One phenylalanine of the target stood out in the starting model, with side chains from all three binder helices gathered around it. The target was a globin domain-containing protein from Alteromonadales, possibly a single domain of it, and the binder was an 88-residue minibinder. All structures and effects on binding described here came from computation, and none was measured.

Target: MNTYQPQLIKSLHIVKPNFHAFTARFHAKLEESNITMQYPSAAYFNEKSYILYCVLERIVRHLNNPSSVAPFLAFHLQYLKKRNVTPREISLLCDAFYHTLSEHLGRFFTAQTQVAWQKALRYFESFANTTLFNKTNVISLEQKISQLRANKV

Starting binder: MSFLELAGFGLIAFFGLILMLEAPPSEFDDEDEEQLKNLLGFIRYMKKYVALDNDEIREFYREQREKFEKPFEKDPELKKEFDELVKN

Here is the predicted structure of the unmutated complex.
């Protein structure tokens, strides 16, 4: 059992009652960041905020079957690729998400919760950068999977 | 696989979903065999693990149906699987 799982799940439960405020903050941070990729309007974020939470929670709860998630991940990753998202923009998305969590959770954004989300966001950033931008860079997807299998004992 | 790695994959899905909301129907390339395979795998995963017991998720994807019109015309299996995903 991963020691960070309770912190991630708890964060989602705290955000749930007012997820529209979370998405509004996230959108505002995207506007502040000079991100150039196209993203939904503030009004559309607000309209879809509850369903975005529902989908995110269900996805997170059911991603415990790693061999079956590859087509699911590839499908969503293609939207990032089609927007010509740059490495800088991936970092800006992660920063916006992290700081939105920090502001929304306030005192509940404990040191353990901060570490949990930092590690999850760092993993996402590393995976996206390797997969989207560098066909000749440090780690191929195949090598990444092999490393993950080697760490399973 | 650690939960942190799976949470990172969840972030891919979250950001991709946000961008899917803005995507026009023409953005999906129905001539790309890999994209069609990924769409089918996504639909099957959602049916099996995510949407089955959640009316809000089914309604959300029902609202997104028009984005997949071109793939549905090309591959009736995709349409069948999607209709099963979003039915009550």
């Amino acid at each position: 059992m991963n020691t960070y799982q309770p912190q991630l799940i708890k964060s989602l439960h705290i955000v749930k009652p007012n997820f529209h405020a979370f998405t509004a903050r996230f959108h505002a941070k995207l506007e502040e960041s000079n991100i150039t990729m196209q993203y939904p309007s503030a009004a559309y974020f607000n309209e879809k905020s509850y369903i975005l939470y529902c989908v995110l929670e269900r996805i997170v709860r059911h991603l415990n079957n790693p061999s079956s998630v590859a087509p699911f991940l590839a499908f969503h990753l293609q939207y990032l690729k089609k927007r010509n998202v740059t490495p800088r923009e991936i970092s800006l998305l992660c920063d916006a998400f992290y700081h939105t969590l920090s502001e929304h959770l306030g005192r509940f954004f404990t040191a353990q919760t901060q570490v949990a989300w930092q590690k999850a966001l760092r993993y996402f950033e590393s995976f996206a950068n390797t997969t989207l931008f560098n066909k000749t860079n440090v780690i191929s997807l195949e090598q990444k999977i092999s490393q993950l299998r080697a760490n399973k004992v | 696989m650690s939960f942190l790695e799976l949470a990172g994959f969840g972030l891919i899905a979250f950001f991709g979903l946000i961008l899917m909301l803005e995507a026009p129907p023409s953005e999906f390339d129905d001539e790309d065999e890999e994209q069609l395979k990924n769409l089918l795998g996504f639909i099957r995963y959602m049916k099996k693990y995510v949407a089955l017991d959640n009316d809000e998720i089914r309604e959300f994807y029902r609202e997104q149906r028009e984005k997949f019109e071109k793939p549905f015309e090309k591959d009736p299996e995709l349409k069948k699987e999607f209709d099963e995903l979003v039915k009550n």

That phenylalanine was target F75. Beside it, the binder's first helix lay in a largely hydrophobic groove. Each mutant carried one substitution in the binder and was compared with the parent, meaning the best design up to that point.

## Mutant 1: Y45→F

Y45→F, in the second helix, was predicted to be neutral. The tyrosine had hydrogen-bonded to the backbone of target H62 and rested against S68, V69 and F72. Phenylalanine kept only V69 and F72, and binder D53 lost its salt bridge to target R58. The ring apparently mattered more than its hydroxyl. The starting design remained the parent.

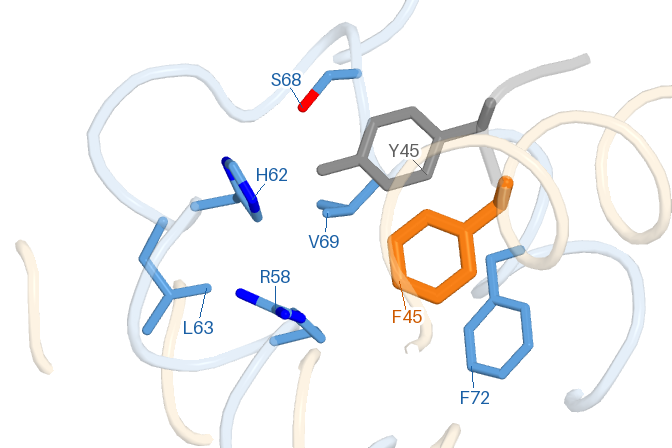
Y45→F among target H62, S68, V69 and F72, with the old side chain gray, the new one orange and target residues blue. These views use one predicted model apiece and draw its polar contacts as dashes; the discussion ignores those that don't recur across predictions.

## Mutant 2: A23→Q

Predicted affinity fell with A23→Q, in the loop after the first helix. Alanine had touched target Y79, whereas glutamine lay against R83, and binder E27 lost its salt bridge to that arginine. The longer side chain may have intruded on the charge pair.

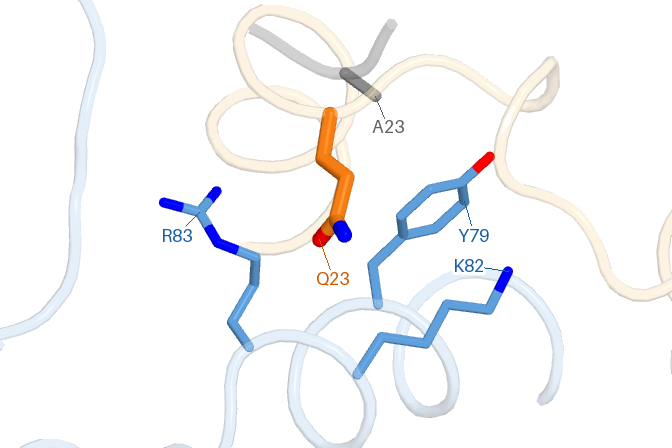
A23→Q beside target Y79, K82 and R83.

## Mutant 3: E22→Y

One position earlier in the loop, E22→Y scored below the parent. Tyrosine kept the glutamate's contacts with target Y39 and P40 and added a hydrogen bond to Q38. These contacts did not explain the decline, although removing an acid near target R83 may have contributed.

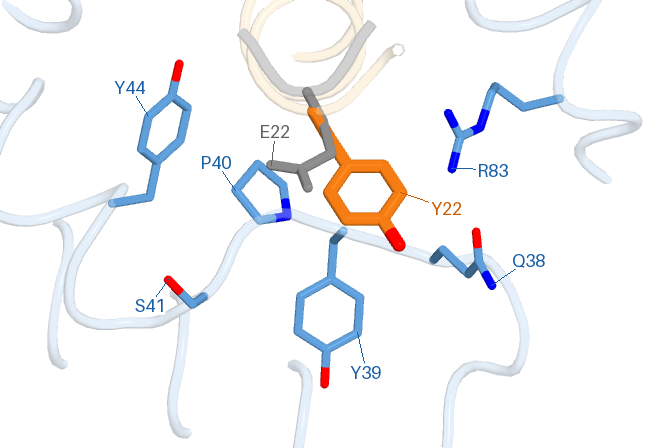
E22→Y near target Q38, Y39, P40 and R83.

## Mutant 4: L21→M

Predicted affinity increased with L21→M, at the end of the first helix. Leucine had met target Y44, K48 and L52; methionine kept the first two and reached P40 in place of L52. Further away, the backbones of binder V50 and L52 gained hydrogen bonds to target R58, which lost its salt bridge with binder D53. An unbranched, flexible side chain may have let the binder settle more comfortably. This mutant became the parent.

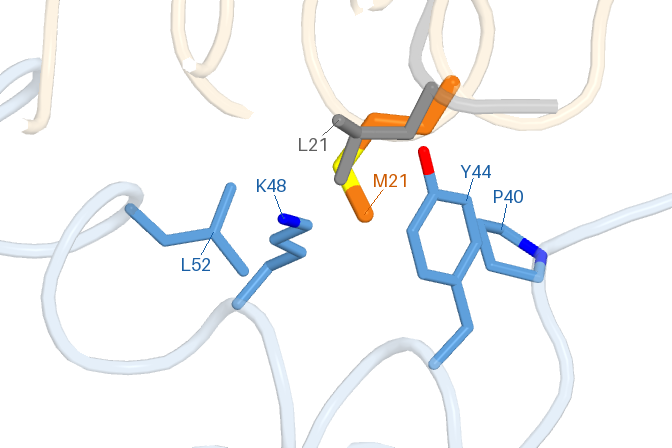
L21→M among target P40, Y44, K48 and L52.

## Mutant 5: E22→D

E22→D left predicted binding essentially unchanged. The shorter acid gave up target Q38 and Y39, kept P40 and formed a salt bridge with R83. Taken with the tyrosine result, this suggested that negative charge suited the position, with some freedom in length. The substitution was not kept.

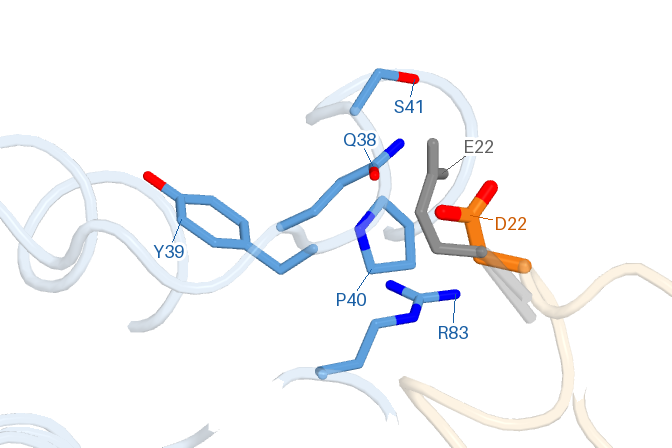
E22→D with target Q38, Y39, P40 and R83.

## Mutant 6: E27→D

Further along the loop, E27→D scored level with the parent. Like glutamate, aspartate formed a salt bridge with target R83 and a backbone hydrogen bond with K82. Either acid seemed able to serve this basic patch, and the parent was retained.

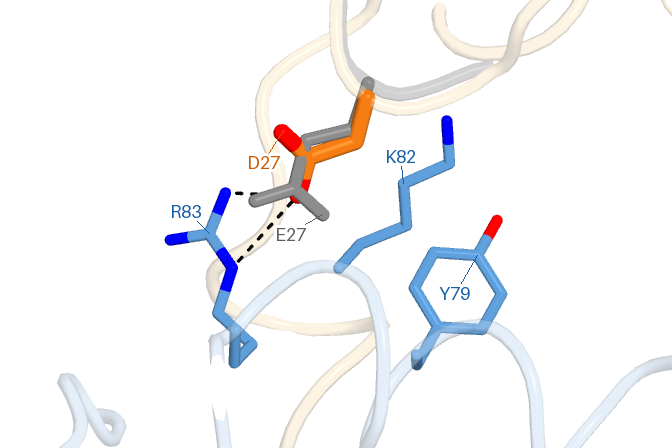
E27→D facing target Y79, K82 and R83.

## Mutant 7: Y49→I

Y49→I, in the second helix, was predicted to be deleterious. Tyrosine had spanned target H62 and N65, but isoleucine reached only H62. Neighboring binder V50 also lost its contact with target V55 and its backbone hydrogen bond to R58. A short, branched side chain was probably a poor match for this polar edge.

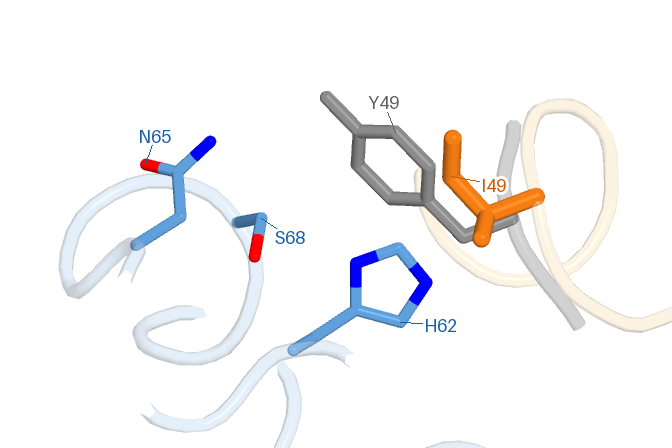
Y49→I next to target H62, N65 and S68.

## Mutant 8: F14→L

With F14→L, in the middle of the first helix, predicted affinity decreased. Leucine touched the same target residues as phenylalanine had, L52, L56 and F97, while binder L52 lost its backbone hydrogen bond to target R58. The smaller side chain presumably filled the hydrophobic pocket less completely.

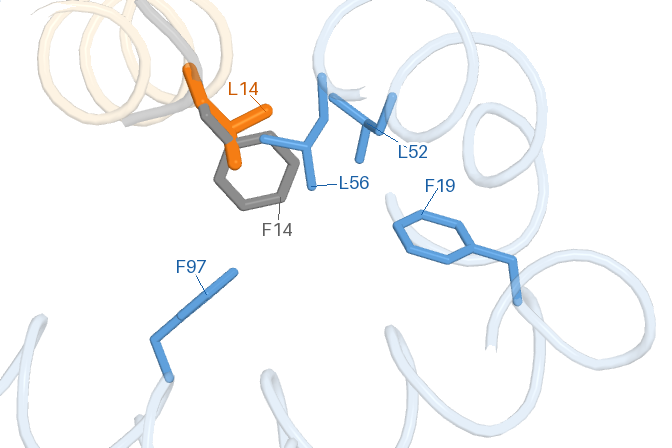
F14→L among target F19, L52, L56 and F97.

## Mutant 9: S2→P

Near the binder's N-terminus, S2→P made no appreciable difference to predicted affinity. Serine had only grazed target N2, whereas proline lay against L148 and K152. Binder E5 also gained contact with target L148, but binder M1 lost it. The tail seemed to trade one arrangement for an equivalent one, and serine stayed.

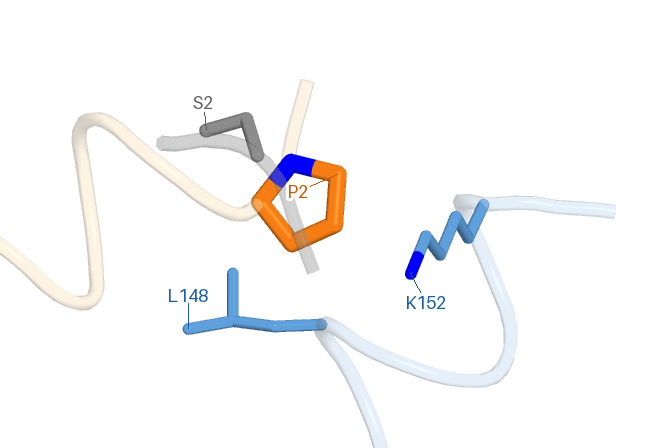
S2→P beside target L148 and K152.

## Mutant 10: F3→G

F3→G, at the start of the first helix, was predicted to be neutral. The ring had rested against target N2, Q5 and L8, and glycine merely brushed N2 and L8. That a whole aromatic side chain could go suggested that this peripheral patch contributed little. The parent did not change.

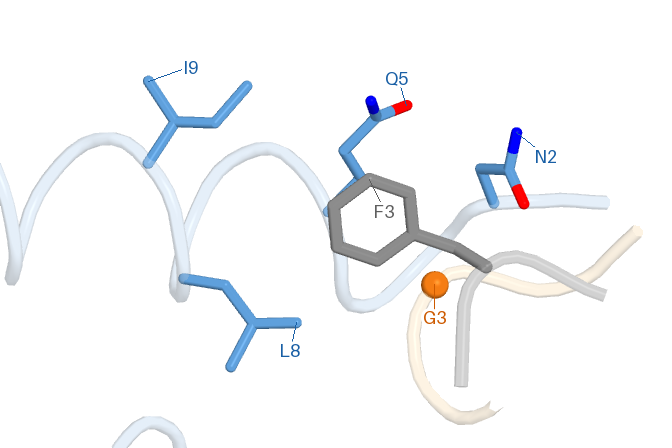
F3→G near target N2, Q5 and L8.

## Mutant 11: A23→D

Predicted affinity fell sharply with A23→D. Aspartate kept the alanine's contact with target Y79 and formed a salt bridge with R83, but binder E27 lost its own, as it had with glutamine here. Binder Y49 and L52 also lost their links to target N65 and R58, respectively. Both larger residues seemed to disturb the loop, and an extra acid between binder E22 and E27 may have added repulsion.

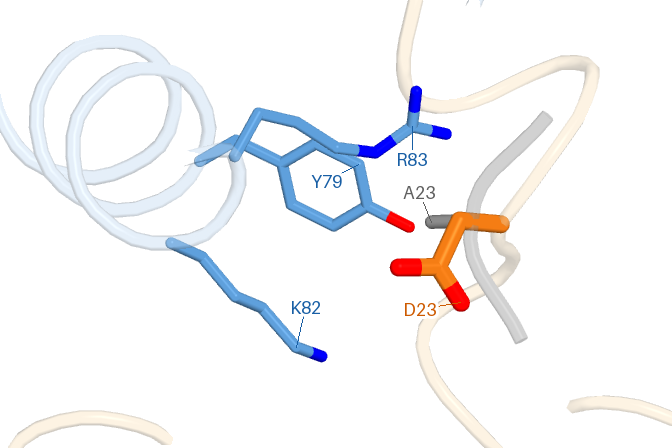
A23→D beside target Y79, K82 and R83.

## Mutant 12: E56→K

The charge reversal E56→K, in the third helix, reduced predicted binding. Both side chains lay against target Y50, so the direct contact offered no explanation. Lysine may have been unwelcome near a target helix that already carried the positive charges of K48 and R58.

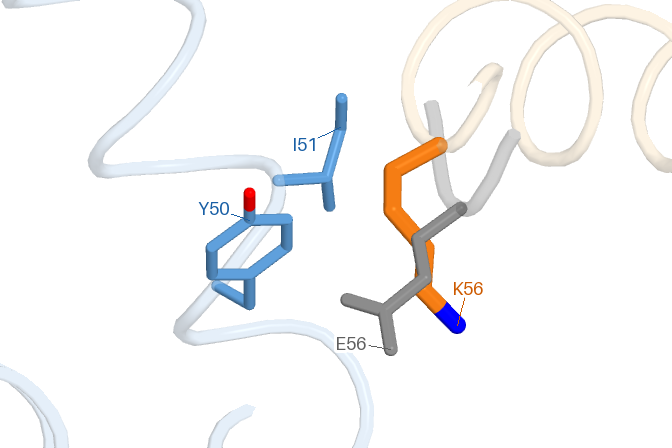
E56→K with target Y50 and I51.

## Mutant 13: E56→N

At the same position, E56→N scored about the same as the parent. Asparagine also kept the contact with target Y50. The acid thus seemed dispensable, and the lysine's penalty more likely came from its positive charge or length. Glutamate was retained.

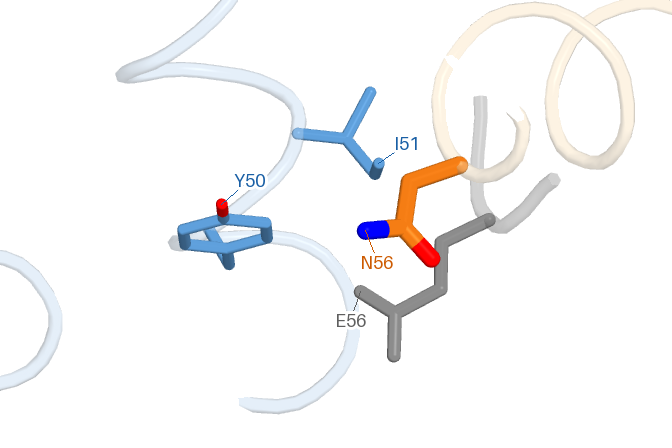
E56→N with target Y50 and I51.

## Mutant 14: F42→Y

F42→Y, in the second helix, scored below the parent. Phenylalanine had nestled among target F72, F75 and H76. Tyrosine hydrogen-bonded to R58 and touched V69 and F72, leaving F75 and H76. Binder N38 also lost target F75, and binder Y45 lost V69 and F72. Satisfying the hydroxyl apparently pulled the ring from its aromatic cluster and unsettled its neighbors.

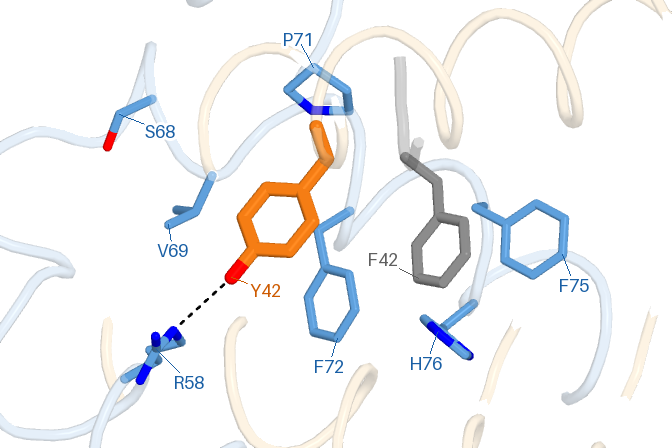
F42→Y among target R58, V69, F72, F75 and H76.

## Mutant 15: I57→V

Predicted binding was unchanged by I57→V, in the third helix. Isoleucine had touched target C54 and R58, and valine touched I51 and C54. This surface seemed to accept either branched hydrophobic residue, and the parent stood.

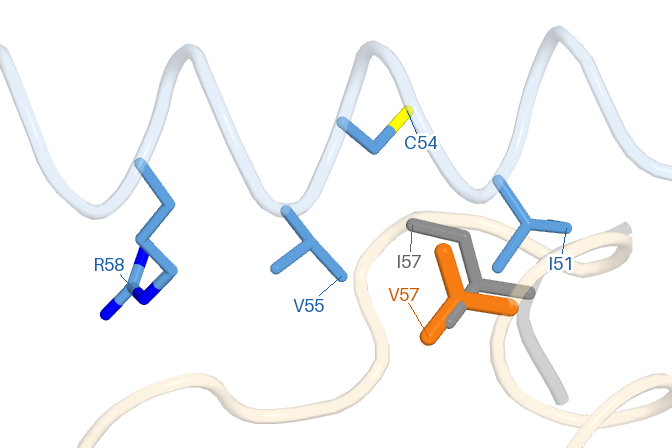
I57→V against target I51, C54, V55 and R58.

## Mutant 16: E31→M

With E31→M, in the loop before the second helix, predicted affinity rose sharply. Glutamate had made no consistent contact with the target, and methionine only skimmed F75 and Q78. The first helix shifted its contacts, however: binder I18 exchanged target P40 for F26 and L52, and binder L19 exchanged Y79 and L80 for Y39. The methionine's slight contact hardly accounted for the gain. Removing a charge from an acid-rich loop beside a hydrophobic patch may have allowed a better overall fit. This mutant became the parent.

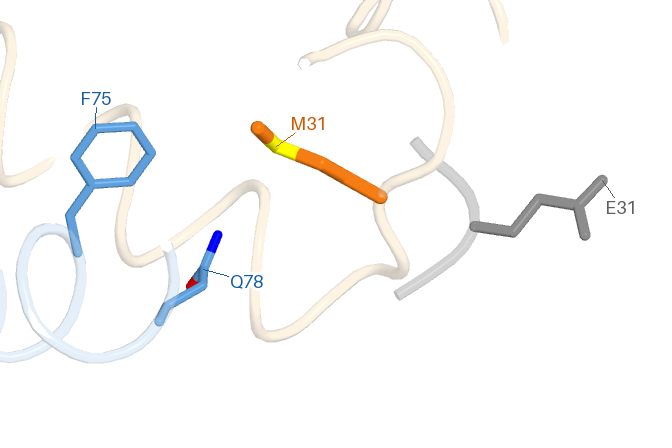
E31→M near target F75 and Q78, with the old binder laid onto the new pose.

## Mutant 17: S2→W

S2→W lowered predicted affinity. Where serine had scarcely met target N2, tryptophan lay against L148 and K152, and binder L4 and F9 gained target Y123 and L148, respectively. The added contacts did not explain the loss. Proline had reached the same pair without penalty in an earlier parent, so bulk may have been the difficulty.

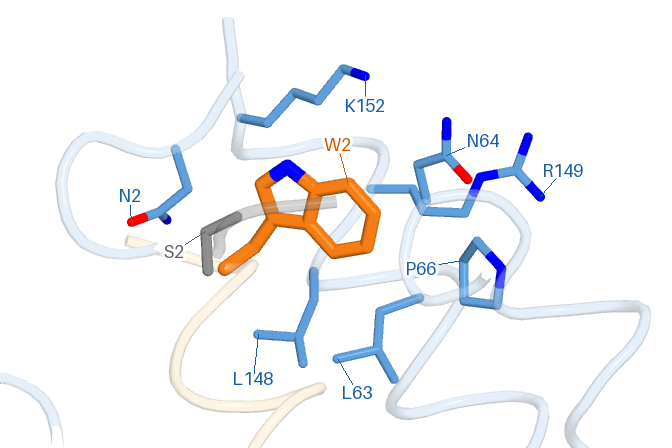
S2→W near target N2, L148, R149 and K152.

## Mutant 18: M21→L

The reversion M21→L scored far below the parent. Both residues touched target Y44, K48 and L52 and made a backbone hydrogen bond to Y44, so the contacts alone did not account for the drop. It agreed with the earlier forward substitution, though, suggesting that methionine's shape fitted better than branched leucine with either residue at binder position 31.

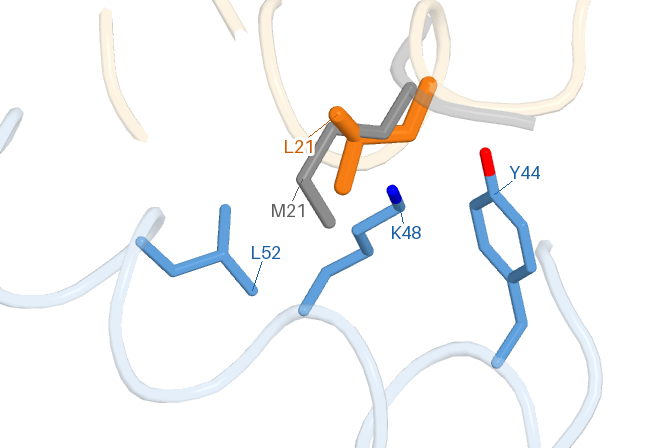
M21→L among target Y44, K48 and L52.

## The final design

The best design overall was L21→M + E31→M. It scored far above the starting binder, and its interface was predicted with confidence.

Final binder: MSFLELAGFGLIAFFGLILMMEAPPSEFDDMDEEQLKNLLGFIRYMKKYVALDNDEIREFYREQREKFEKPFEKDPELKKEFDELVKN

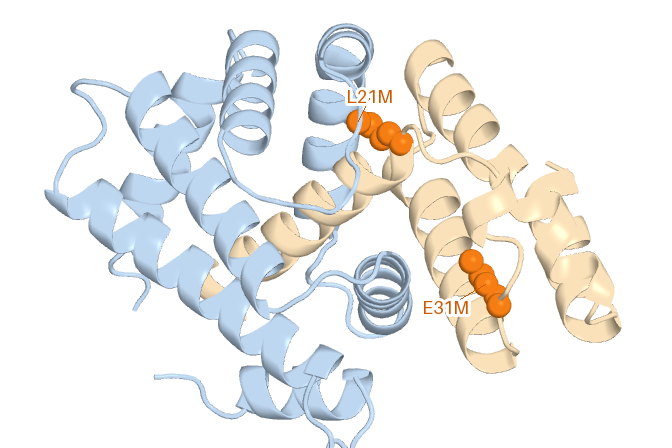
The final complex, with the target pale blue, the binder pale orange and the side chains that differ from the start as orange spheres.

## What the predictions favored

The modelled interface centered on a hydrophobic first helix. Binder F9, L11, I12, F14, F15, L17 and I18 filled a groove lined by target F26, L52, L56, L73, F97, F124 and F127. Of these binder positions only 14 was varied, and phenylalanine was preferred to leucine. At the helix's end, the predictions favored methionine at 21, against target Y44, K48 and L52.

Around target F72 and F75, they favored phenylalanine over tyrosine at binder position 42, and methionine over glutamate at 31, where the benefit seemed indirect. Either aromatic ring served at 45, while 49 did better with tyrosine, which reached target H62 and N65. In the loop facing target K82 and R83, either acid suited binder positions 22 and 27, and alanine was the best residue tried at 23. Binder positions 3 and 57 tolerated smaller side chains.

The predictions argued against larger polar residues at binder position 23, tyrosine at 22, lysine at 56 and tryptophan at 2. A new hydrogen bond or salt bridge did not by itself raise predicted affinity, and it could accompany a loss when established contacts were displaced.